# A nanobody against the helix and strand of an EndoU domain-containing protein

The target is a bacterial EndoU nuclease domain-containing protein, and the chain used here may be a single domain of it. The site comprises one face of a helix, a neighbouring strand and the loops that follow them.

Target sequence: MNPDRFHVTLTSVGRPTMHGWWDSESTARGKVTEWIGLSKGPGARVTLVDEETGTVLTTWPGEA

Starting nanobody (VHH): QVQLQESGGGLVQPGGSLRLSCAASGFTSSTVGEFWVRQAPGEGREWVSVISEGGGNTYYADSVKGRFTIARDNVKNTLYLLMDSLKSDDTAVYYCAALVSTGGGGVYEPHWGQGTQVTVSS

Predicted complex (target, then binder):
Amino acid sequence: MNPDRFHVTLTSVGRPTMHGWWDSESTARGKVTEWIGLSKGPGARVTLVDEETGTVLTTWPGEA
Amino acid sequence: QVQLQESGGGLVQPGGSLRLSCAASGFTSSTVGEFWVRQAPGEGREWVSVISEGGGNTYYADSVKGRFTIARDNVKNTLYLLMDSLKSDDTAVYYCAALVSTGGGGVYEPHWGQGTQVTVSS
């Protein structure tokens, strides 16, 4: 029994952190884009983590 | 290697319009999404608009809804931001960005252009 592997987080200043878990990496990647588009205010960040390997697959906004 | 190059910025009066372009090269794999982000003097970066992989979904910051339109031309591999009804508060450097996998392993990294200046002033 595997828990849902791919973990997307949206953190925002002054707001509760949003979390989601999905089995499919491609579904989770779509959530990254969707959650960036739902974010509000400066300082919002979105991350995607593969919880099975511990790898951070995506961090938005990252460094320029 | 991924390269993004913005163009189309300039000086415009309030109420005016501009179209920004972002020419992309160096990637043939899919992206997770493509973005316009702006940075006003002395401020942090603010996302402006997002378009999903394949162009199915678009998103806008509240400050630009109804005035800005994001679009992608897949034939030219170019991302656009159509800006109408410009206000002084829109003055900023505008960057295009993309989340792109350039290697194996499923890691997508943000890649940024150099920016194009938009100045809205009477």

Numbering runs sequentially along each chain and follows no antibody scheme. All structures and binding outcomes here are computed, and none is measured.

At the start, binder F35, V37, A97, L99 and W112 surround target W60. Binder V32, W47 and Y59 lie along the helix, binder Y108 pairs its backbone with target L57, and binder D62 forms a salt bridge with target K40. Each step modifies the parent sequence, meaning the best design so far, and is compared with it. Substitutions carry forward only when the variant scores above that parent.

## The strand's end and the helix face

Step 1 changes P to D at position 110 in CDR3, and predicted affinity falls. The proline grazes target T59, P61 and G62, whereas the aspartate variant cannot be placed reliably. Proline restricts the backbone, so it may help shape the loop despite its light contact.

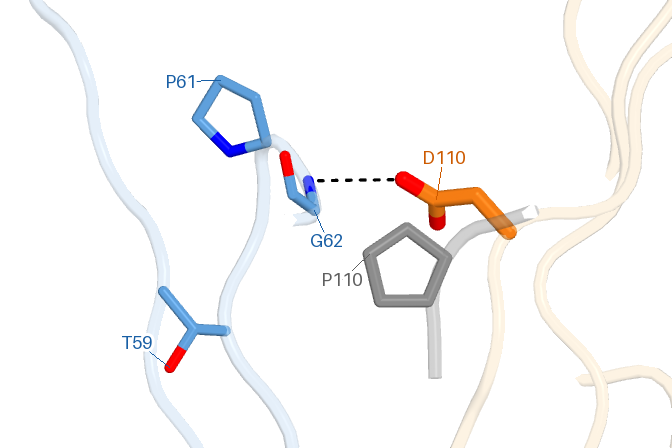
P to D at position 110, with the old side chain in gray, the new one in orange and target T59, P61 and G62 in blue. Each close-up shows one of several predicted models, with close polar atoms joined by dashes; the text goes by what most predictions agree on, which may be fewer bonds.

Step 2, Y to L at position 59 in CDR2, is predicted to diminish binding. The tyrosine rests against target E34 and G37, and with leucine the binding mode becomes uncertain. Glycine leaves a flat patch on a helix, which a broad ring probably covers better than a shorter, branched side chain.

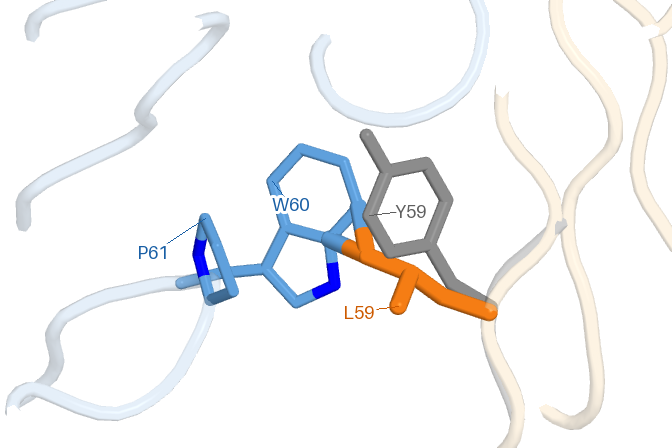
Y to L at position 59, with the old binder overlaid on the new pose and target W60 and P61 drawn.

Step 3 combines G to K at position 33 with G to R at position 106, and the modelled interaction gets weaker. Binder G33 sits lightly against target T33, and G106 against target E25 and L57. The variant has no dependable pose. Crowding or lost backbone freedom at either position could be responsible.

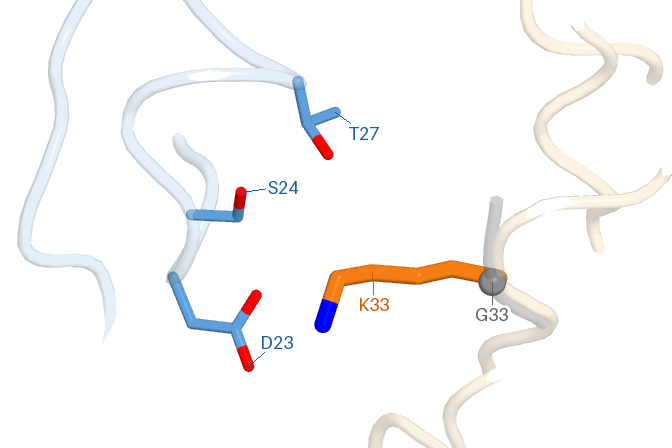
G to K at position 33, with the old binder overlaid on the new pose and target D23, S24 and T27 drawn.

Step 4, E to D at position 109 in CDR3, is predicted to be beneficial. Neither acid holds a steady target contact here. Elsewhere, binder V32 loses its backbone hydrogen bond to target T33, and binder L99 leaves target W60. The contacts do not explain the gain from this shorter side chain. D109 joins the parent sequence.

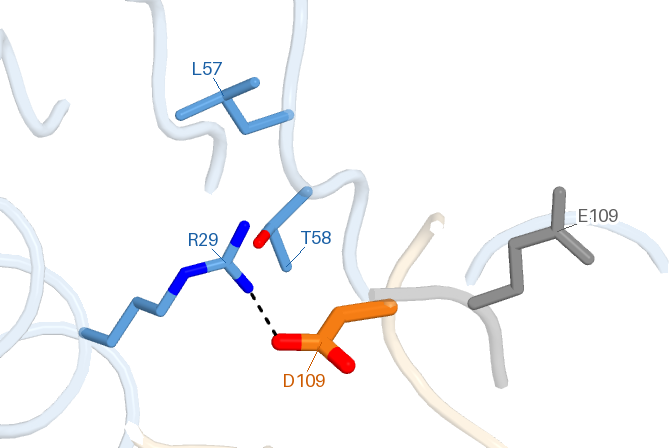
E to D at position 109, shown with target R29, L57 and T58.

In step 5, F to I at position 35 comes with D to T at position 109, and predicted affinity falls sharply. Binder F35 in CDR1 lies against target T33, I36 and W60, while D109 has no steady partner. No convincing complex forms in the model. Isoleucine may fail to bridge helix and strand as the ring does, though losing the aspartate may also matter.

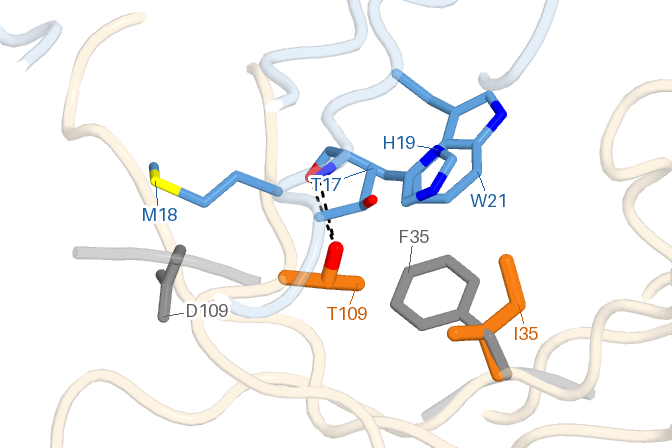
F to I at position 35 and D to T at position 109, with the old binder overlaid on the new pose and target T17, M18, H19 and W21 drawn.

## CDR3 beside target E25 and R29

Step 6 pairs T to E at position 102 with Y to K at position 108, and the modelled interaction gets stronger. T102 has no steady contact, but E102 leans on target E25, despite their like charges, and hydrogen bonds to the backbone of target S26. Y108 only skims target L57 in this parent, and K108 similarly skims target T55, V56 and L57.

Nearby, binder V100 now meets target R29, and binder G105 and V107 gain backbone hydrogen bonds to target E25 and R29 respectively, while binder Y59 loses target E34. CDR3 appears to settle against the helix. Both substitutions carry forward.

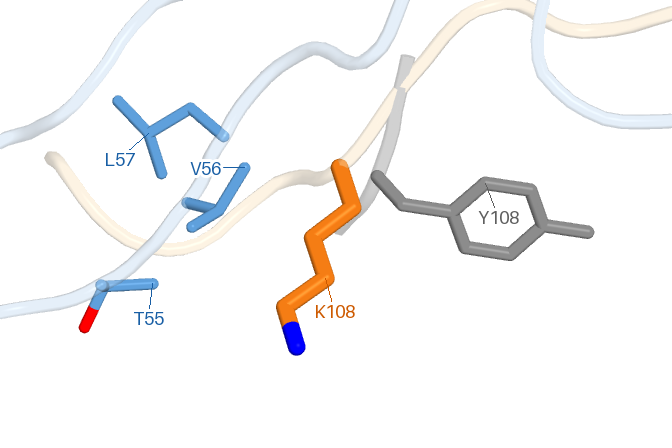
Y to K at position 108, beside target T55, V56 and L57.

Step 7, K to Y at position 108, scores below the parent sequence. The tyrosine makes more contact than the lysine, lying against target R29 and forming backbone hydrogen bonds with target L57 and T58. However, binder V32, L99 and V100 lose their packing against target G30, V32 and R29 respectively. These losses may outweigh the local gain.

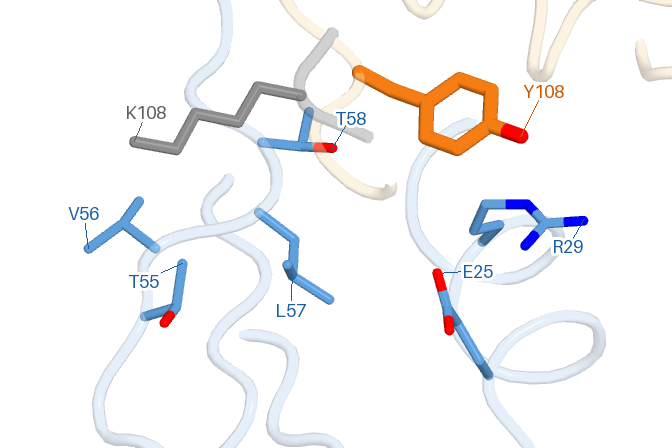
K to Y at position 108, among target E25, R29 and T55 to T58.

Step 8 changes V to T at position 107 and is predicted to be deleterious. The valine's backbone hydrogen bond to target R29 gives way to a glancing contact. Binder V100 also loses target R29, and binder G105 its bond to target E25. Threonine is similar in shape but polar, and may shift how the loop sits.

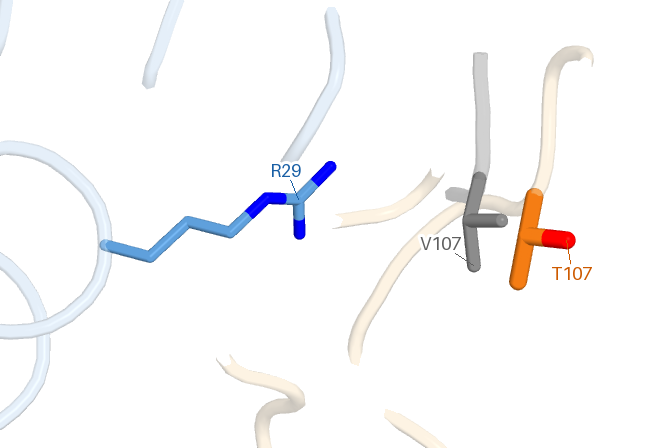
V to T at position 107, next to target R29.

Step 9 brings A to I at position 97 and E to K at position 102, and the modelled interaction gets much weaker. In the parent, A97 touches target W60 and E102 engages target E25 and S26. The variant has no reliable placement. Lysine might seem a natural partner for target E25, but isoleucine may crowd the tryptophan, and the two effects cannot be separated.

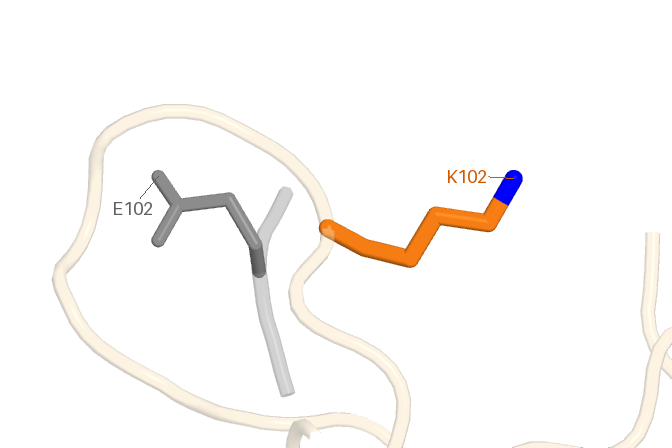
E to K at position 102, with the old binder overlaid on the new pose and no target residue near enough to draw.

## CDR1, CDR2 and the strand pairing

With step 10, E to M at position 34 in CDR1, predicted affinity falls. Neither residue keeps a steady contact with the target, so the interface offers no direct explanation.

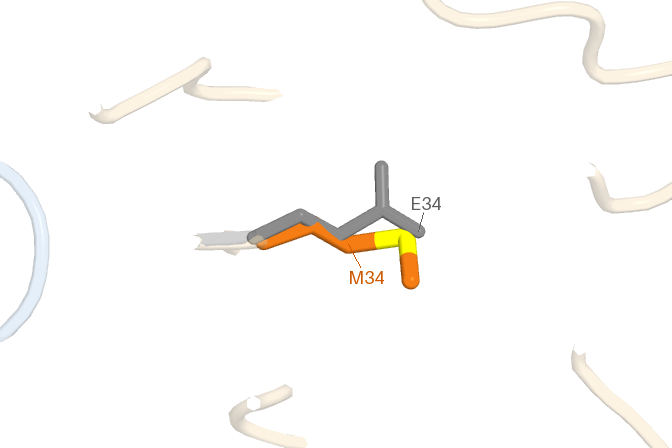
E to M at binder position 34, with no target residue near enough to draw.

Step 11, D to G at position 109, is predicted to diminish binding greatly. In the current parent, D109 forms a salt bridge with target R29, pairs its backbone with target L57 and hydrogen bonds to target T58. Glycine leaves the pose unresolved, plausibly because it removes the carboxylate and loosens a backbone that lies along the target strand.

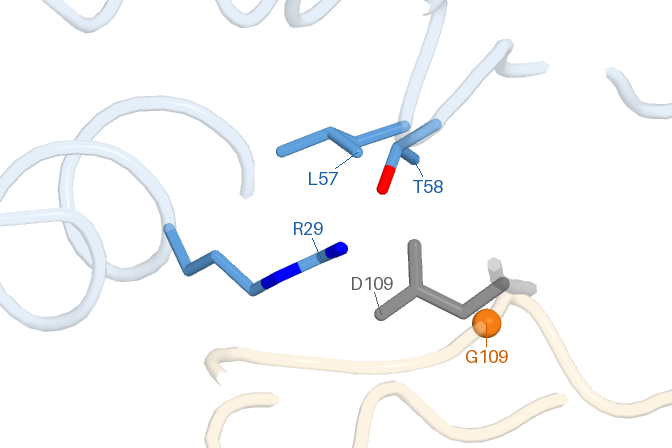
D to G at position 109, with target R29, L57 and T58.

Step 12 makes two substitutions, V to M at position 32 and S to Y at position 101, and scores far below the parent sequence. Binder V32 fits against target R29 and G30, while S101 brushes target E25, S26 and R29. No trustworthy pose emerges. Both replacements are larger, and either may overfill the space beside the helix.

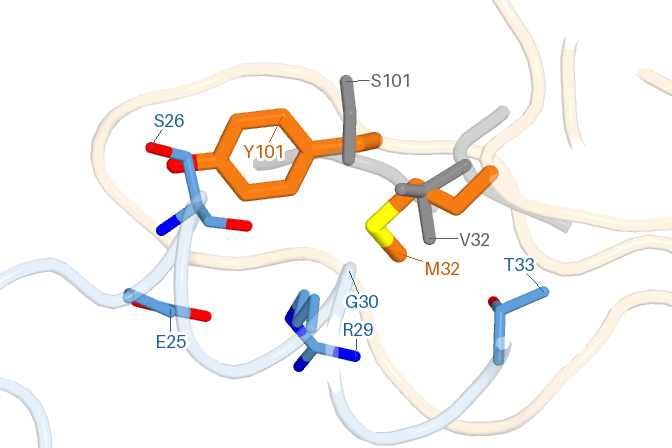
V to M at position 32 and S to Y at position 101, with target E25, S26, R29, G30 and T33.

Step 13 changes Y to N at position 59, and predicted affinity falls steeply. The tyrosine covers target G37 and L38 in this parent, and the asparagine variant cannot be positioned with confidence. Since both a nonpolar leucine and a polar asparagine fare worse, the ring's size and flatness probably matter.

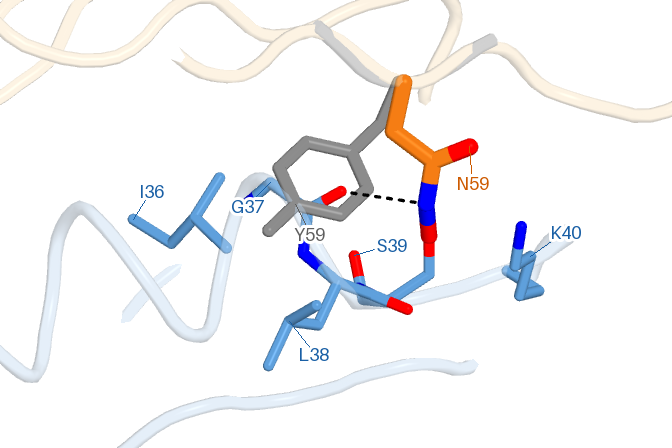
Y to N at position 59, with the old binder overlaid on the new pose and target I36 to K40 drawn.

Step 14, V to Q at position 50 with A to V at position 97, is predicted to be strongly deleterious. Binder V50 lightly meets target T33, I36 and G37, and A97 abuts target W60. The new complex is poorly defined. Both variants that enlarge position 97 fare badly, suggesting limited room, but neither isolates it, and a polar glutamine may also suit this helix patch poorly.

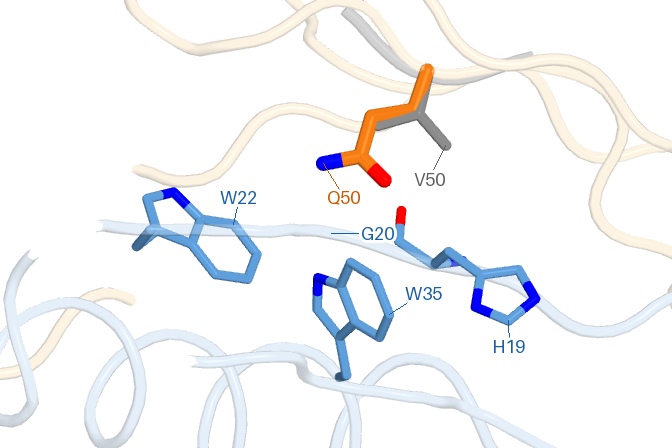
V to Q at position 50, with the old binder overlaid on the new pose and target H19, G20, W22 and W35 drawn.

## The loops around the helix

Step 15 changes E to L at position 102, and the modelled interaction gets weaker. Leucine only grazes target R29, giving up the glutamate's contact with target E25 and its hydrogen bond to target S26. Binder V100 and G105 lose their links to the helix too. That hydrogen bond, which a leucine side chain cannot make, may be worth more than relief from the like charge.

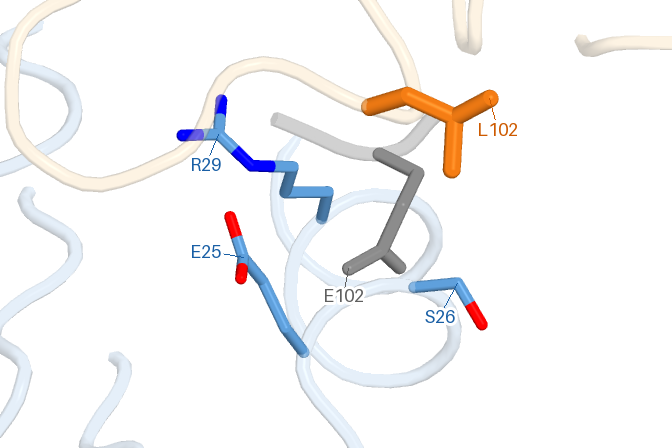
E to L at position 102, near target E25, S26 and R29.

Step 16 joins S to T at position 52 with E to Q at position 102 and is predicted to diminish binding. Either residue at position 52 just reaches target T33. Q102 skims target E25 and R29 without the bond to target S26, and the same V100 and G105 contacts disappear. The resemblance to step 15 suggests a preference for glutamate, although T52 may contribute.

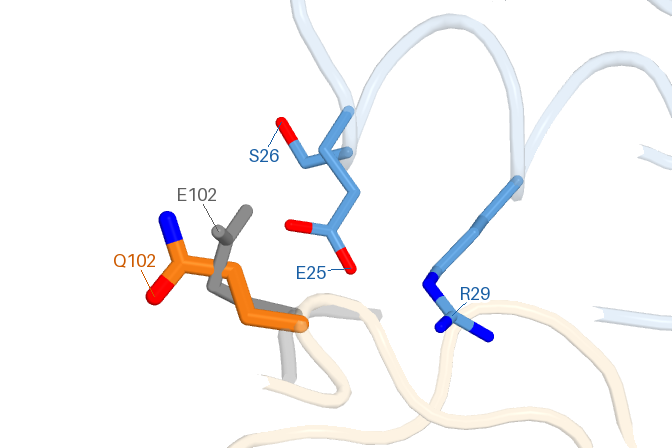
E to Q at position 102, near target E25, S26 and R29.

Step 17 combines S to V at position 29 with K to Y at position 108, and predicted affinity rises. In place of the lysine's faint contacts, Y108 hydrogen bonds to target E25, lies against target R29 and makes backbone hydrogen bonds with target L57 and T58. In CDR2, V50 gains target G37, Y59 regains target E34 and E53 hydrogen bonds to target T33. Binder V32 loses target R29 and G30, and binder R45 loses target A64.

This variant differs from that of step 7 only at binder position 29, so the valine makes the difference when Y108 is present. Neither serine nor valine there holds a target contact, which points to an indirect effect, perhaps on the shape of CDR1. Both substitutions enter the parent sequence.

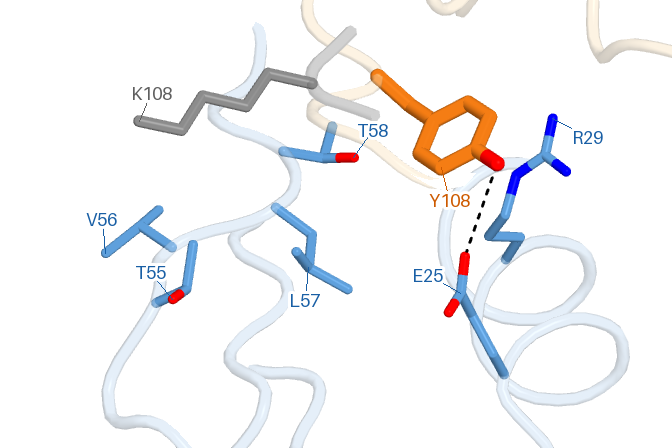
K to Y at position 108, shown with target E25, R29 and T55 to T58.

Step 18, E to R at position 53 with P to L at position 110, scores far below the parent sequence. E53 hydrogen bonds to target T33 and P110 now rests on target W60, while the variant has no settled pose. The longer, oppositely charged arginine could disturb the helix contact, or losing proline could loosen CDR3, as proposed for step 1.

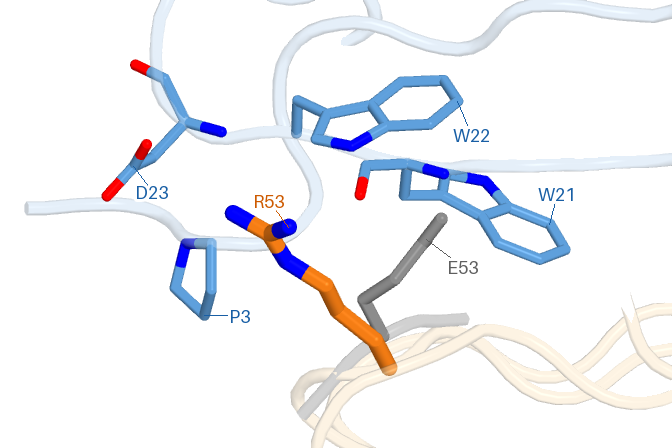
E to R at position 53, with the old binder overlaid on the new pose and target P3, W21, W22 and D23 drawn.

## The whole interface

The best design is the variant from step 17, which scores far above the start and has a confidently predicted interface. It carries S to V at position 29, T to E at position 102 and E to D at position 109, with tyrosine again at position 108.

Final sequence: QVQLQESGGGLVQPGGSLRLSCAASGFTVSTVGEFWVRQAPGEGREWVSVISEGGGNTYYADSVKGRFTIARDNVKNTLYLLMDSLKSDDTAVYYCAALVSEGGGGVYDPHWGQGTQVTVSS

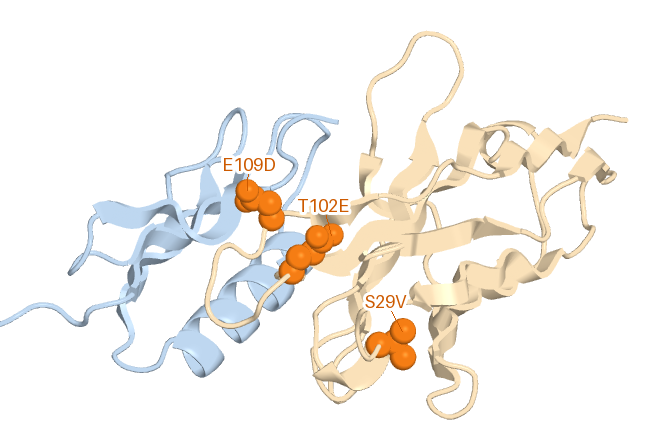
The final complex, with the target in pale blue, the binder in pale orange and side chains that differ from the start as orange spheres.

The predictions favor a nonpolar pocket for target W60, built from binder F35, V37, A97, P110 and W112. Along the helix they favor an aromatic ring at binder position 59, with W47 and V50 also covering target G37. Polar links flank this patch, from binder E53 to target T33, W47 to target S39 and D62 to target K40.

In CDR3 they favor aspartate at 109 beside the strand, glutamate at 102 and valine at 107, although the latter two are not among the final design's main contacts. Tyrosine at 108 ties helix to strand, but scores above lysine only when accompanied by valine at binder position 29.

The predictions disfavor smaller, nonaromatic residues at binder position 59, glycine at 109, methionine at 34 and replacement of P110. With less certainty, because the evidence comes from paired substitutions, they also argue against losing the ring at 35 or adding bulk at 32, 33, 50, 97, 101 or 106.